# Designing a minibinder against the cysteine protease YraA

The target is the cysteine protease YraA: MSKKVIVPLAEGFEEIEALSIVDILRRAGIEVVMAGLESLHVKGAHGVTVVADALLKELDGNRFDMIALPGGLPGATNLAADQNVQALLKAFDAKGKAIAAICAAPYALKTAGVLKNTYTCYPGFQAKIGAEGYTANAKVIKEGNVTTSQGPSTAMLFALSLVEELCSKNVADALAKDLLIVS

The starting binder is: GNEPVPLFSPEQLEEFFEIDLKMVLAKVEKEAKEGKLGKTLEEGKEEAVKKFLEDDEKFLKALAEHQEERAKQ

Predicted starting complex, target first:
């Protein structure tokens, strides 16, 4: 009945983005697992240390409906380099399950070969990811099973789009009003 | 002065550069082991480094242009 989401946390993750995803999805009744790559204590790009719920390597991806990647440097690069993250991305894509990435994290999707033709990212990263598919000035882009967004200022809208996908537009709209989010 | 604050620090960008380059070279090595490279490992690494540096230059320019656009607002 309820949806389940993996949020992998690498050293150097973007705190605003990760916590916006976790907080907003949990408000919608979605089961969110913050999964540390190598440790339960994960230090963000700006020095905020979070205690993850589990180690990523211990999770059974078959029990999850979505994997959502926060950005940050070097967080996004560490997600791209991690074999468990890469395997999950490929497995989710092969099953048509939801994949989401914000800021620099679409680089990790490109690395896994699961990024679609149309996407957005933090401005500039298209030079690493691929300029042809990049959509400038779009806050949130969904193509197929993949949702992408720009960065910290779009993190709450990004999270609301994931709530809409996993639950409903009505749930997402109600949360936006409760959170005083203006689009 | 009134210059916009960069979103990413020089240290963050340097670390990104180092990790990104390691991943690029590791991919070339993996393709060589799998027989998918189509050239010598040395040639593959040289080509990958050249492309990496070109992409990194474009990346840094795009970041600078974005910062400059913000400053006009």
């Amino acid at each position: 009945m309820s949806k389940k989401v993996i949020v992998p946390l690498a050293e150097g993750f973007e705190e605003i983005e990760a916590l916006s995803i976790v907080d907003i999805l949990r408000r919608a009744g979605i089961e969110v697992v913050m999964a540390g790559l190598e440790s339960l204590h994960v230090k963000g790009a700006h020095g905020v240390t979070v205690v993850a719920d589990a180690l990523l390597k211990e999770l059974d991806g078959n029990r999850f409906d979505m994997i959502a990647l926060p950005g940050g440097l070097p967080g996004a690069t560490n997600l791209a380099a991690d074999q468990n993250v890469q395997a999950l991305l490929k497995a989710f894509d092969a099953k048509g399950k939801a994949i989401a990435a914000i800021c620099a994290a679409p680089y990790a999707l490109k690395t896994a070969g699961v990024l679609k033709n149309t996407y957005t990212c933090y401005p500039g990263f298209q030079a690493k990811i691929g300029a042809e598919g990049y959509t400038a000035n779009a806050k949130v882009i969904k193509e197929g099973n993949v949702t992408t967004s720009q960065g910290p200022s779009t993190a709450m809208l990004f999270a609301l789009s994931l709530v809409e996908e996993l639950c409903s537009k009505n749930v997402a709209d109600a949360l936006a009003k409760d959170l005083l989010i203006v689009s | 002065g009134n210059e916009p604050v960069p979103l990413f620090s020089p240290e963050q960008l340097e670390e990104f550069f180092e990790i990104d380059l390691k991943m690029v070279l590791a991919k070339v090595e993996k393709e060589a082991k799998e027989g998918k490279l189509g050239k010598t490992l040395e040639e593959g690494k040289e080509e990958a480094v050249k492309k990496f540096l070109e992409d990194d230059e474009k990346f840094l320019k795009a970041l600078a242009e974005h910062q400059e656009e913000r400053a006009k607002q």

All structures and outcomes here are model predictions, and none has been tested by experiment.

## The binder's first helix

The first step makes three substitutions in the binder: Q12->K, M23->V and D55->L. Q12 hydrogen-bonds to the backbone of the target's A45 and rests against its L73, M23 covers the target's A80 and A81, and D55 grazes its A127. Predicted affinity falls sharply, and the starting design remains the running best. The variant has no reliable bound position, so its contacts cannot be read. Losing the hydrogen bond or methionine's reach could be responsible.

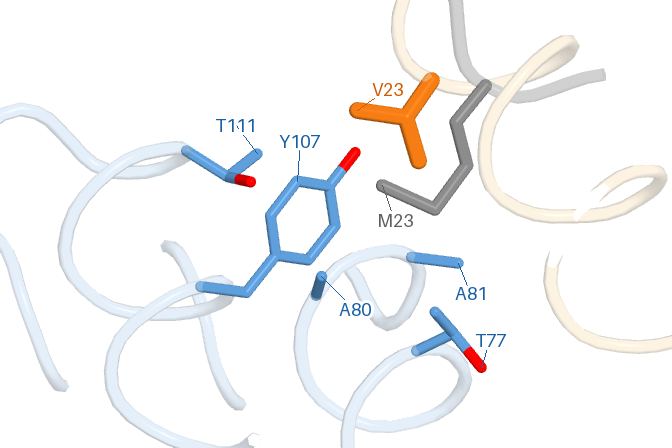
M23->V is shown with the old side chain in gray, the new one in orange, and the target's T77, A80, A81, Y107 and T111 in blue. Each close-up shows one of several predicted models, with close polar atoms joined by dashes; the text counts only contacts that most of the models share.

The next step combines F16->S, I19->F and F52->I. The binder's F16 lies across the target's L73, T77, F125 and K128, while I19 meets its T77 and F52 just brushes its K128. The variant comes out behind in the prediction, and how it would dock is uncertain. A small, polar serine probably leaves the surface under position 16 uncovered, though added bulk at 19 may also interfere.

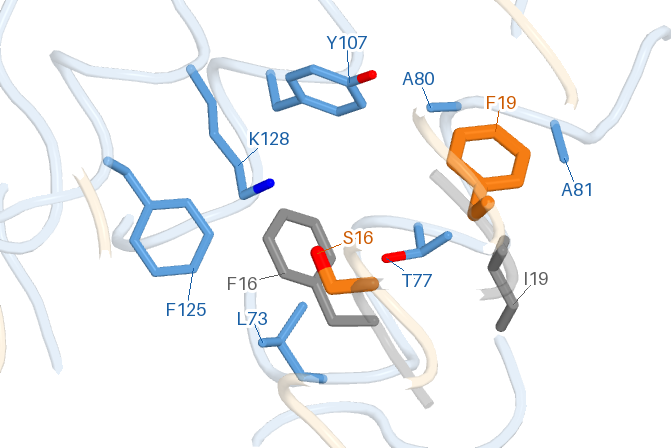
F16->S and I19->F appear with target residues including L73, T77, F125 and K128.

## Around the target's Y122 and F125

On the binder's second helix, F52->Q, F59->T and L63->I come together. F52 is at the fringe, F59 sits on the target's G124, F125 and K128, and L63 leans on its Y122. Computed binding goes down. T59 and I63 only skim the target, and the binder's H66 loses its packing against Y122, although some contacts form elsewhere. Both of these β-branched replacements seem to reach the surface less well.

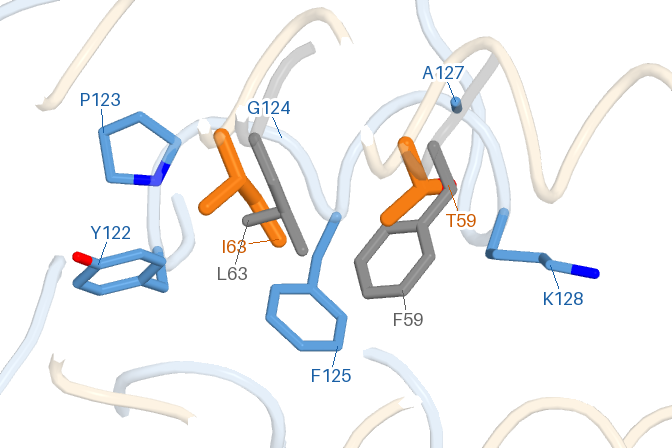
F59->T and L63->I are shown beside the target's Y122, P123, G124, F125, A127 and K128.

L7->F alters the binder's N-terminal loop, where leucine touches the target's Y122. Predicted affinity rises, and this variant becomes the running best. F7 keeps that contact and also reaches the target's P152. Aromatic rings pack well against both tyrosine and proline, so the wider nonpolar contact is the likely source of the gain.

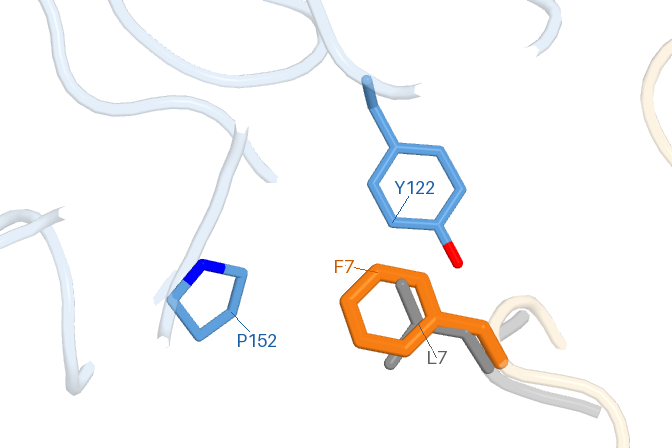
L7->F is shown with the target's Y122 and P152.

With F7 in place, F59->A removes the ring that covers the target's G124, F125 and K128. The design comes out far behind in the prediction. Alanine makes only glancing contact and no longer reaches the target's F125. Since this substitution stands alone, it suggests that position 59 needs enough bulk to span the gap to the target.

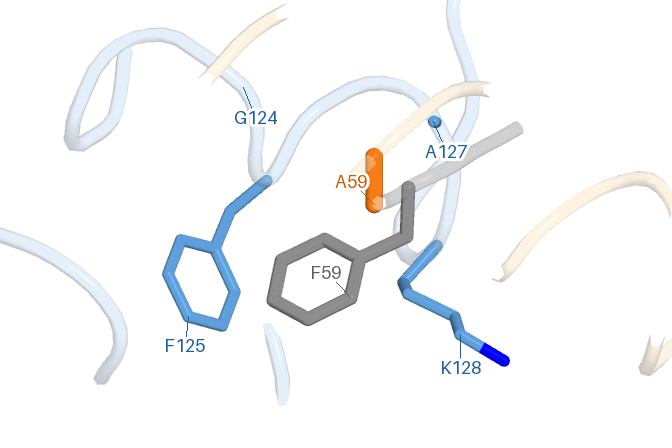
F59->A appears opposite the target's G124, F125, A127 and K128.

## From the target's P74 across to K128

E15->H replaces a binder glutamate that lies against the target's P74. Computed binding goes down. Histidine touches the same proline, so the contacts do not explain the loss.

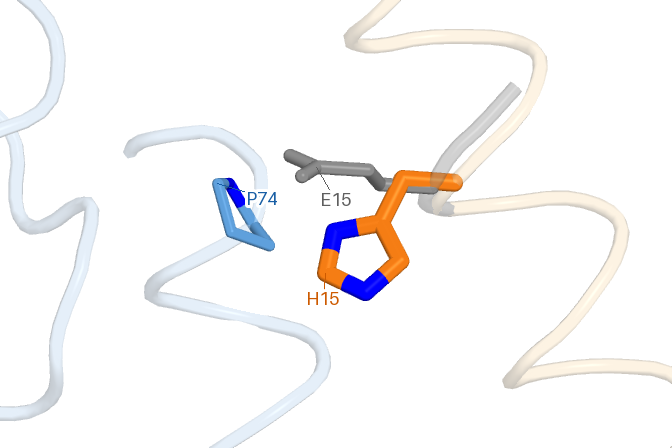
E15->H is shown next to the target's P74.

Another step joins E15->Q, F59->L and H66->Y. E15 borders the target's P74, F59 covers its G124, F125 and K128, and H66 meets its Y122 and P123. Predicted affinity holds about level, and the substitutions are not kept. Q15 and Y66 retain their partners, and L59 still reaches the target's F125 and K128, though the binder's D56 loses its salt bridge to that lysine. Leucine appears to supply the nonpolar bulk that alanine and threonine lack.

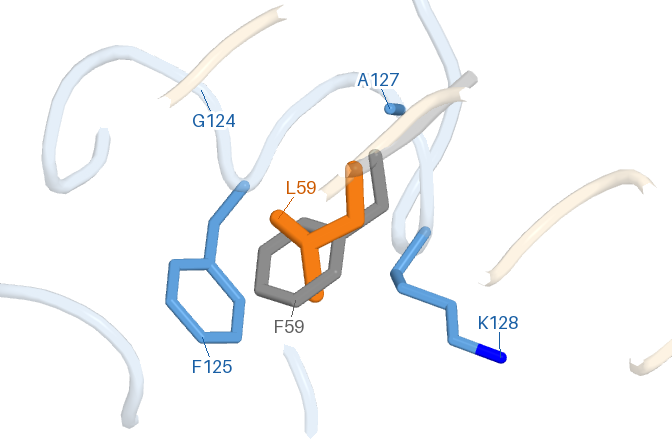
F59->L is drawn with the target's G124, F125, A127 and K128.

F16->M, D56->N and K72->A follow. In the running best, F16 contacts the target's L73, T77, Y107, F125 and K128, D56 forms the salt bridge with K128, and K72 has no lasting contact. The variant comes out ahead in the prediction, and all three substitutions are carried forward. M16 keeps the ring's partners except Y107, while N56 and A72 have no steady partner. Flexible methionine may settle more easily onto this surface, but the step cannot assign the gain to any one substitution.

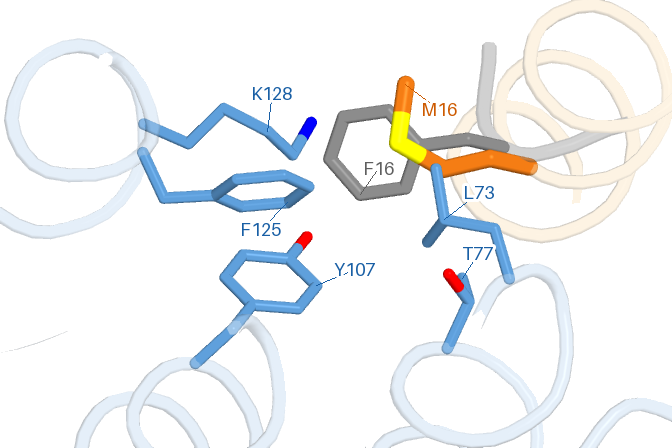
F16->M is shown among the target's L73, T77, Y107, F125 and K128.

## The margin and middle of the contact surface

A26->S adds a hydroxyl at a site on the binder's first helix that has no regular contact with the target. Computed binding is essentially unchanged, and alanine stays. Serine finds no partner either, which probably explains the indifference.

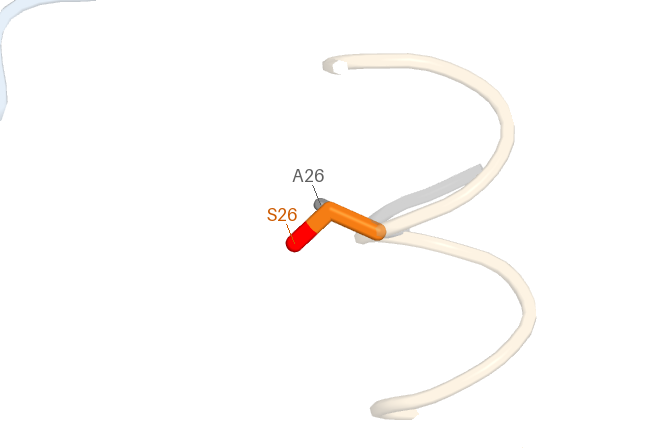
A26->S is shown with no target residue near enough to draw.

E15->R, F59->D and H66->L are then tried together. E15 touches the target's P74, F59 its G124, F125, A127 and K128, and H66 its Y122 and P123. Predicted affinity falls steeply, and no dependable complex emerges. Aspartate at 59 is a plausible cause, because a short, charged side chain is costly to bury against nonpolar atoms, even near a lysine. The other two substitutions may contribute.

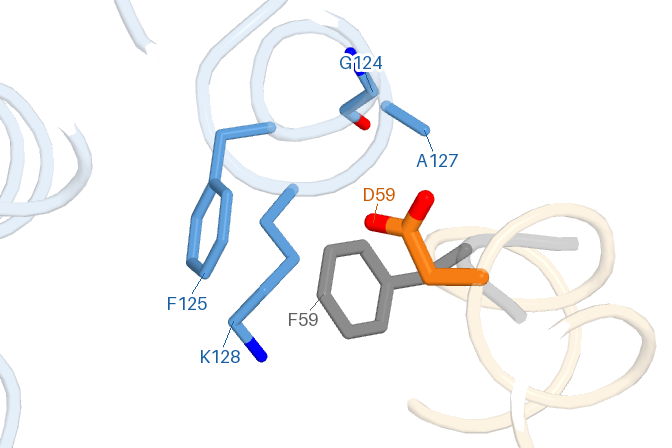
F59->D, laid onto the earlier design's pose, is shown with the target's G124, F125, A127 and K128.

The following step makes F8->E, E15->G and L63->A. The binder's F8 nestles among the target's L73, Y122 and F125, E15 adjoins its P74, and L63 rests on its Y122 and G124. This variant comes out far behind in the prediction and cannot be placed on the target with confidence. Each change has a possible cost: glutamate brings charge into a nonpolar cluster, glycine tends to loosen a helix, and alanine gives up packing surface.

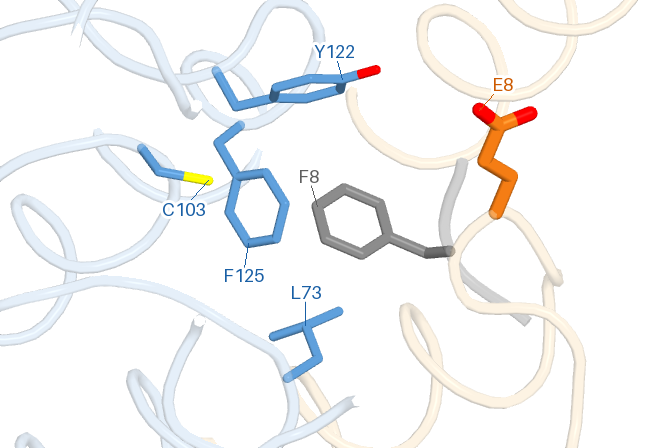
F8->E, overlaid on the earlier design's pose, appears with the target's L73, C103, Y122 and F125.

## Near the target's Y107 and K128

L13->F, D20->E and L63->I each preserve a side chain's general character. L13 grazes the target's L73, D20 hydrogen-bonds to its Y107 and pairs with its K128, and L63 lies on its Y122 and G124. Predicted affinity stays about the same, so the running best stands. E20 preserves both polar links, F13 presses on the target's L73, and I63 shifts to its G124 and F125. Either acid seems able to serve at 20, and the tolerance of I63 here hints that the earlier loss involving it owes more to T59.

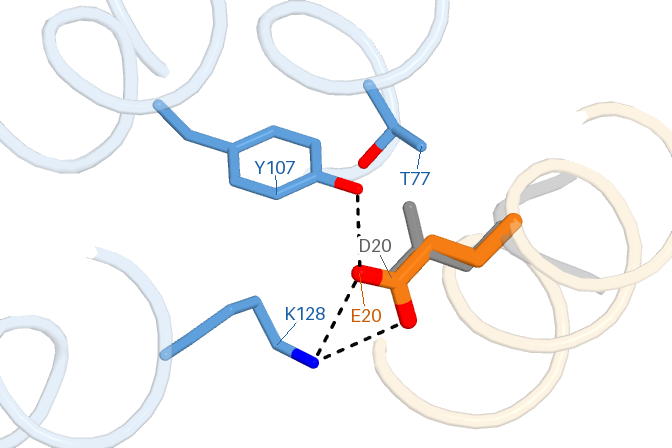
D20->E is shown with the target's T77, Y107 and K128.

K58->A now accompanies F59->L and H66->Y. K58 lightly touches the target's A127, F59 spans its G124, F125, A127 and K128, and H66 sits against its Y122 and P123. Computed binding goes up, and all three enter the running best. L59 contacts the target's F125 and K128, while A58 and Y66 keep their predecessors' partners. Elsewhere, the binder's M23 reaches the target's T111, N56 hydrogen-bonds to its K128 as M16 leaves that lysine, and L63 gains its F125.

The helices may be seating more closely around the smaller leucine. Yet L59 and Y66 brought no gain earlier alongside Q15, so the difference could lie in the accompanying substitution or in the background, which now includes M16 and N56.

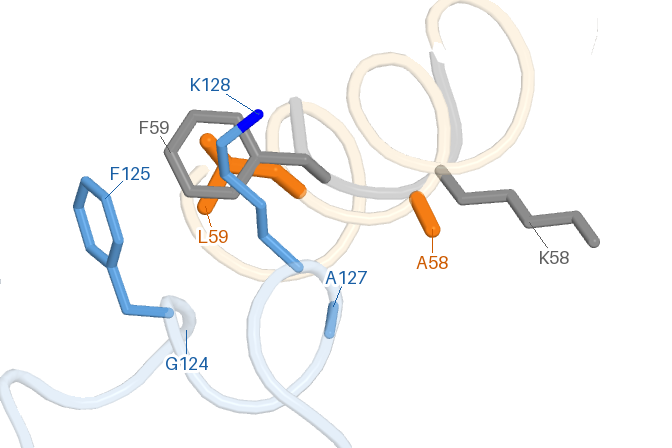
F59->L and K58->A appear beside the target's G124, F125, A127 and K128.

## Along the target's L73 and P74

F8->V shrinks the binder side chain that contacts the target's L73, Y122 and F125. Predicted affinity falls. Valine keeps only L73, which suggests that the phenylalanine ring matters for its reach to the target's aromatic residues.

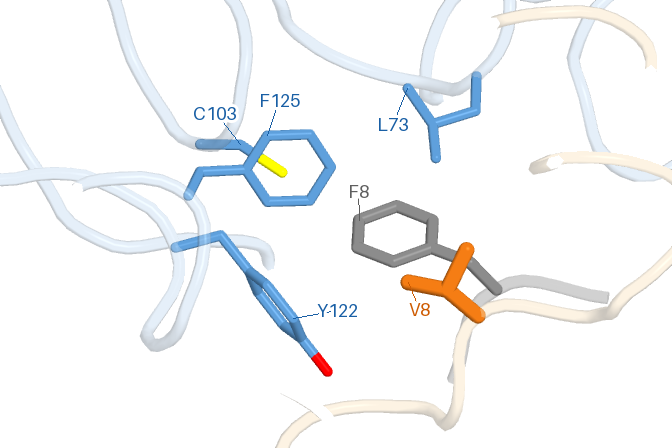
F8->V is drawn with the target's L73, C103, Y122 and F125.

A further step makes N2->K, E15->Q and T40->S. The binder's N2 and T40 lie in loops without persistent target contact, and E15 flanks the target's P74. The variant comes out about even in the prediction and is not adopted. Q15 still meets the proline and the loop residues remain free, so a negative charge at 15 appears dispensable.

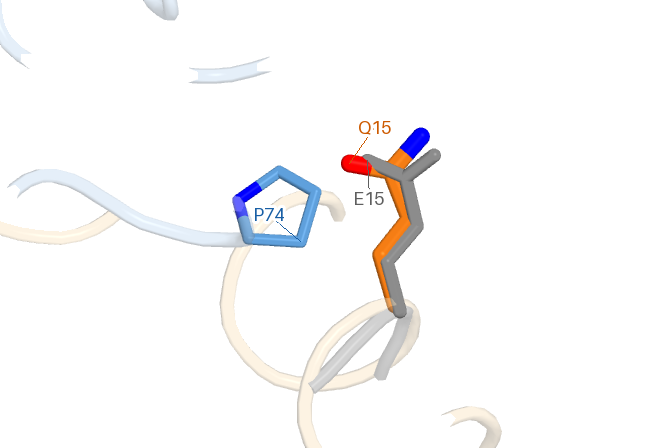
E15->Q is shown against the target's P74.

M16->F, L59->F and Y66->H restore three starting residues. M16 touches the target's L73, T77 and F125, L59 its F125 and K128, and Y66 its Y122 and P123. Computed binding goes down. Both phenylalanines touch more of the target, but the binder's I19 loses the target's P74, and M23 loses its Y107 and T111. The rigid rings may together prop the first helix away from the surface, although their effect cannot be separated from that of H66.

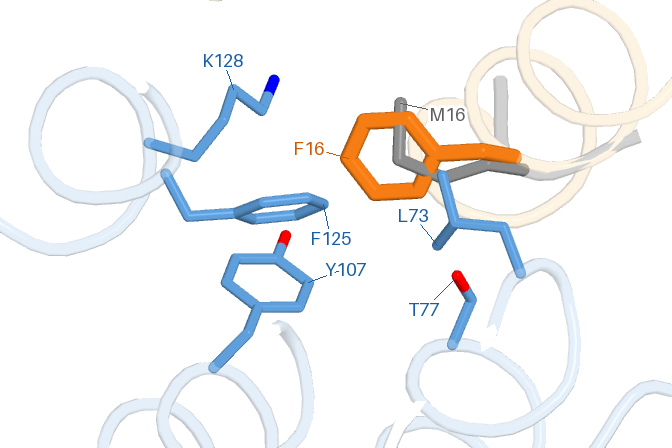
M16->F appears with the target's L73, T77, Y107, F125 and K128.

## The interface as a whole

The best design overall carries L7->F, F16->M, D56->N, K58->A, F59->L, H66->Y and K72->A, and it comes out far ahead of the start in the prediction, with a confidently modelled interface.

Its sequence is: GNEPVPFFSPEQLEEMFEIDLKMVLAKVEKEAKEGKLGKTLEEGKEEAVKKFLEDNEALLKALAEYQEERAAQ

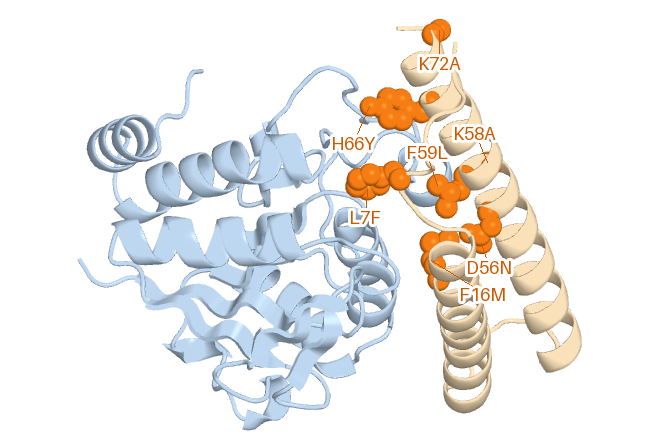
The final complex is shown with the target in pale blue, the binder in pale orange, and side chains that differ from the start as orange spheres.

The predictions favor a binder that covers YraA's L73, Y122 and F125 with nonpolar side chains. Single substitutions support aromatic rings at binder positions 7 and 8 and a substantial hydrophobic residue at 59. Combined substitutions favor methionine at 16 with leucine at 59 and tyrosine at 66, while the binder's I19, M23 and L63 extend the packing.

Polar contacts complete the modelled interface, though none is tested alone: glutamine at 12 meets the target's backbone, an acid at 20 engages its Y107 and K128, and asparagine at 56 also reaches K128. Position 15 accepts glutamate or glutamine more readily than histidine. The predictions argue against small side chains at 8 and 59 and, less directly, against acids at those sites or serine at 16.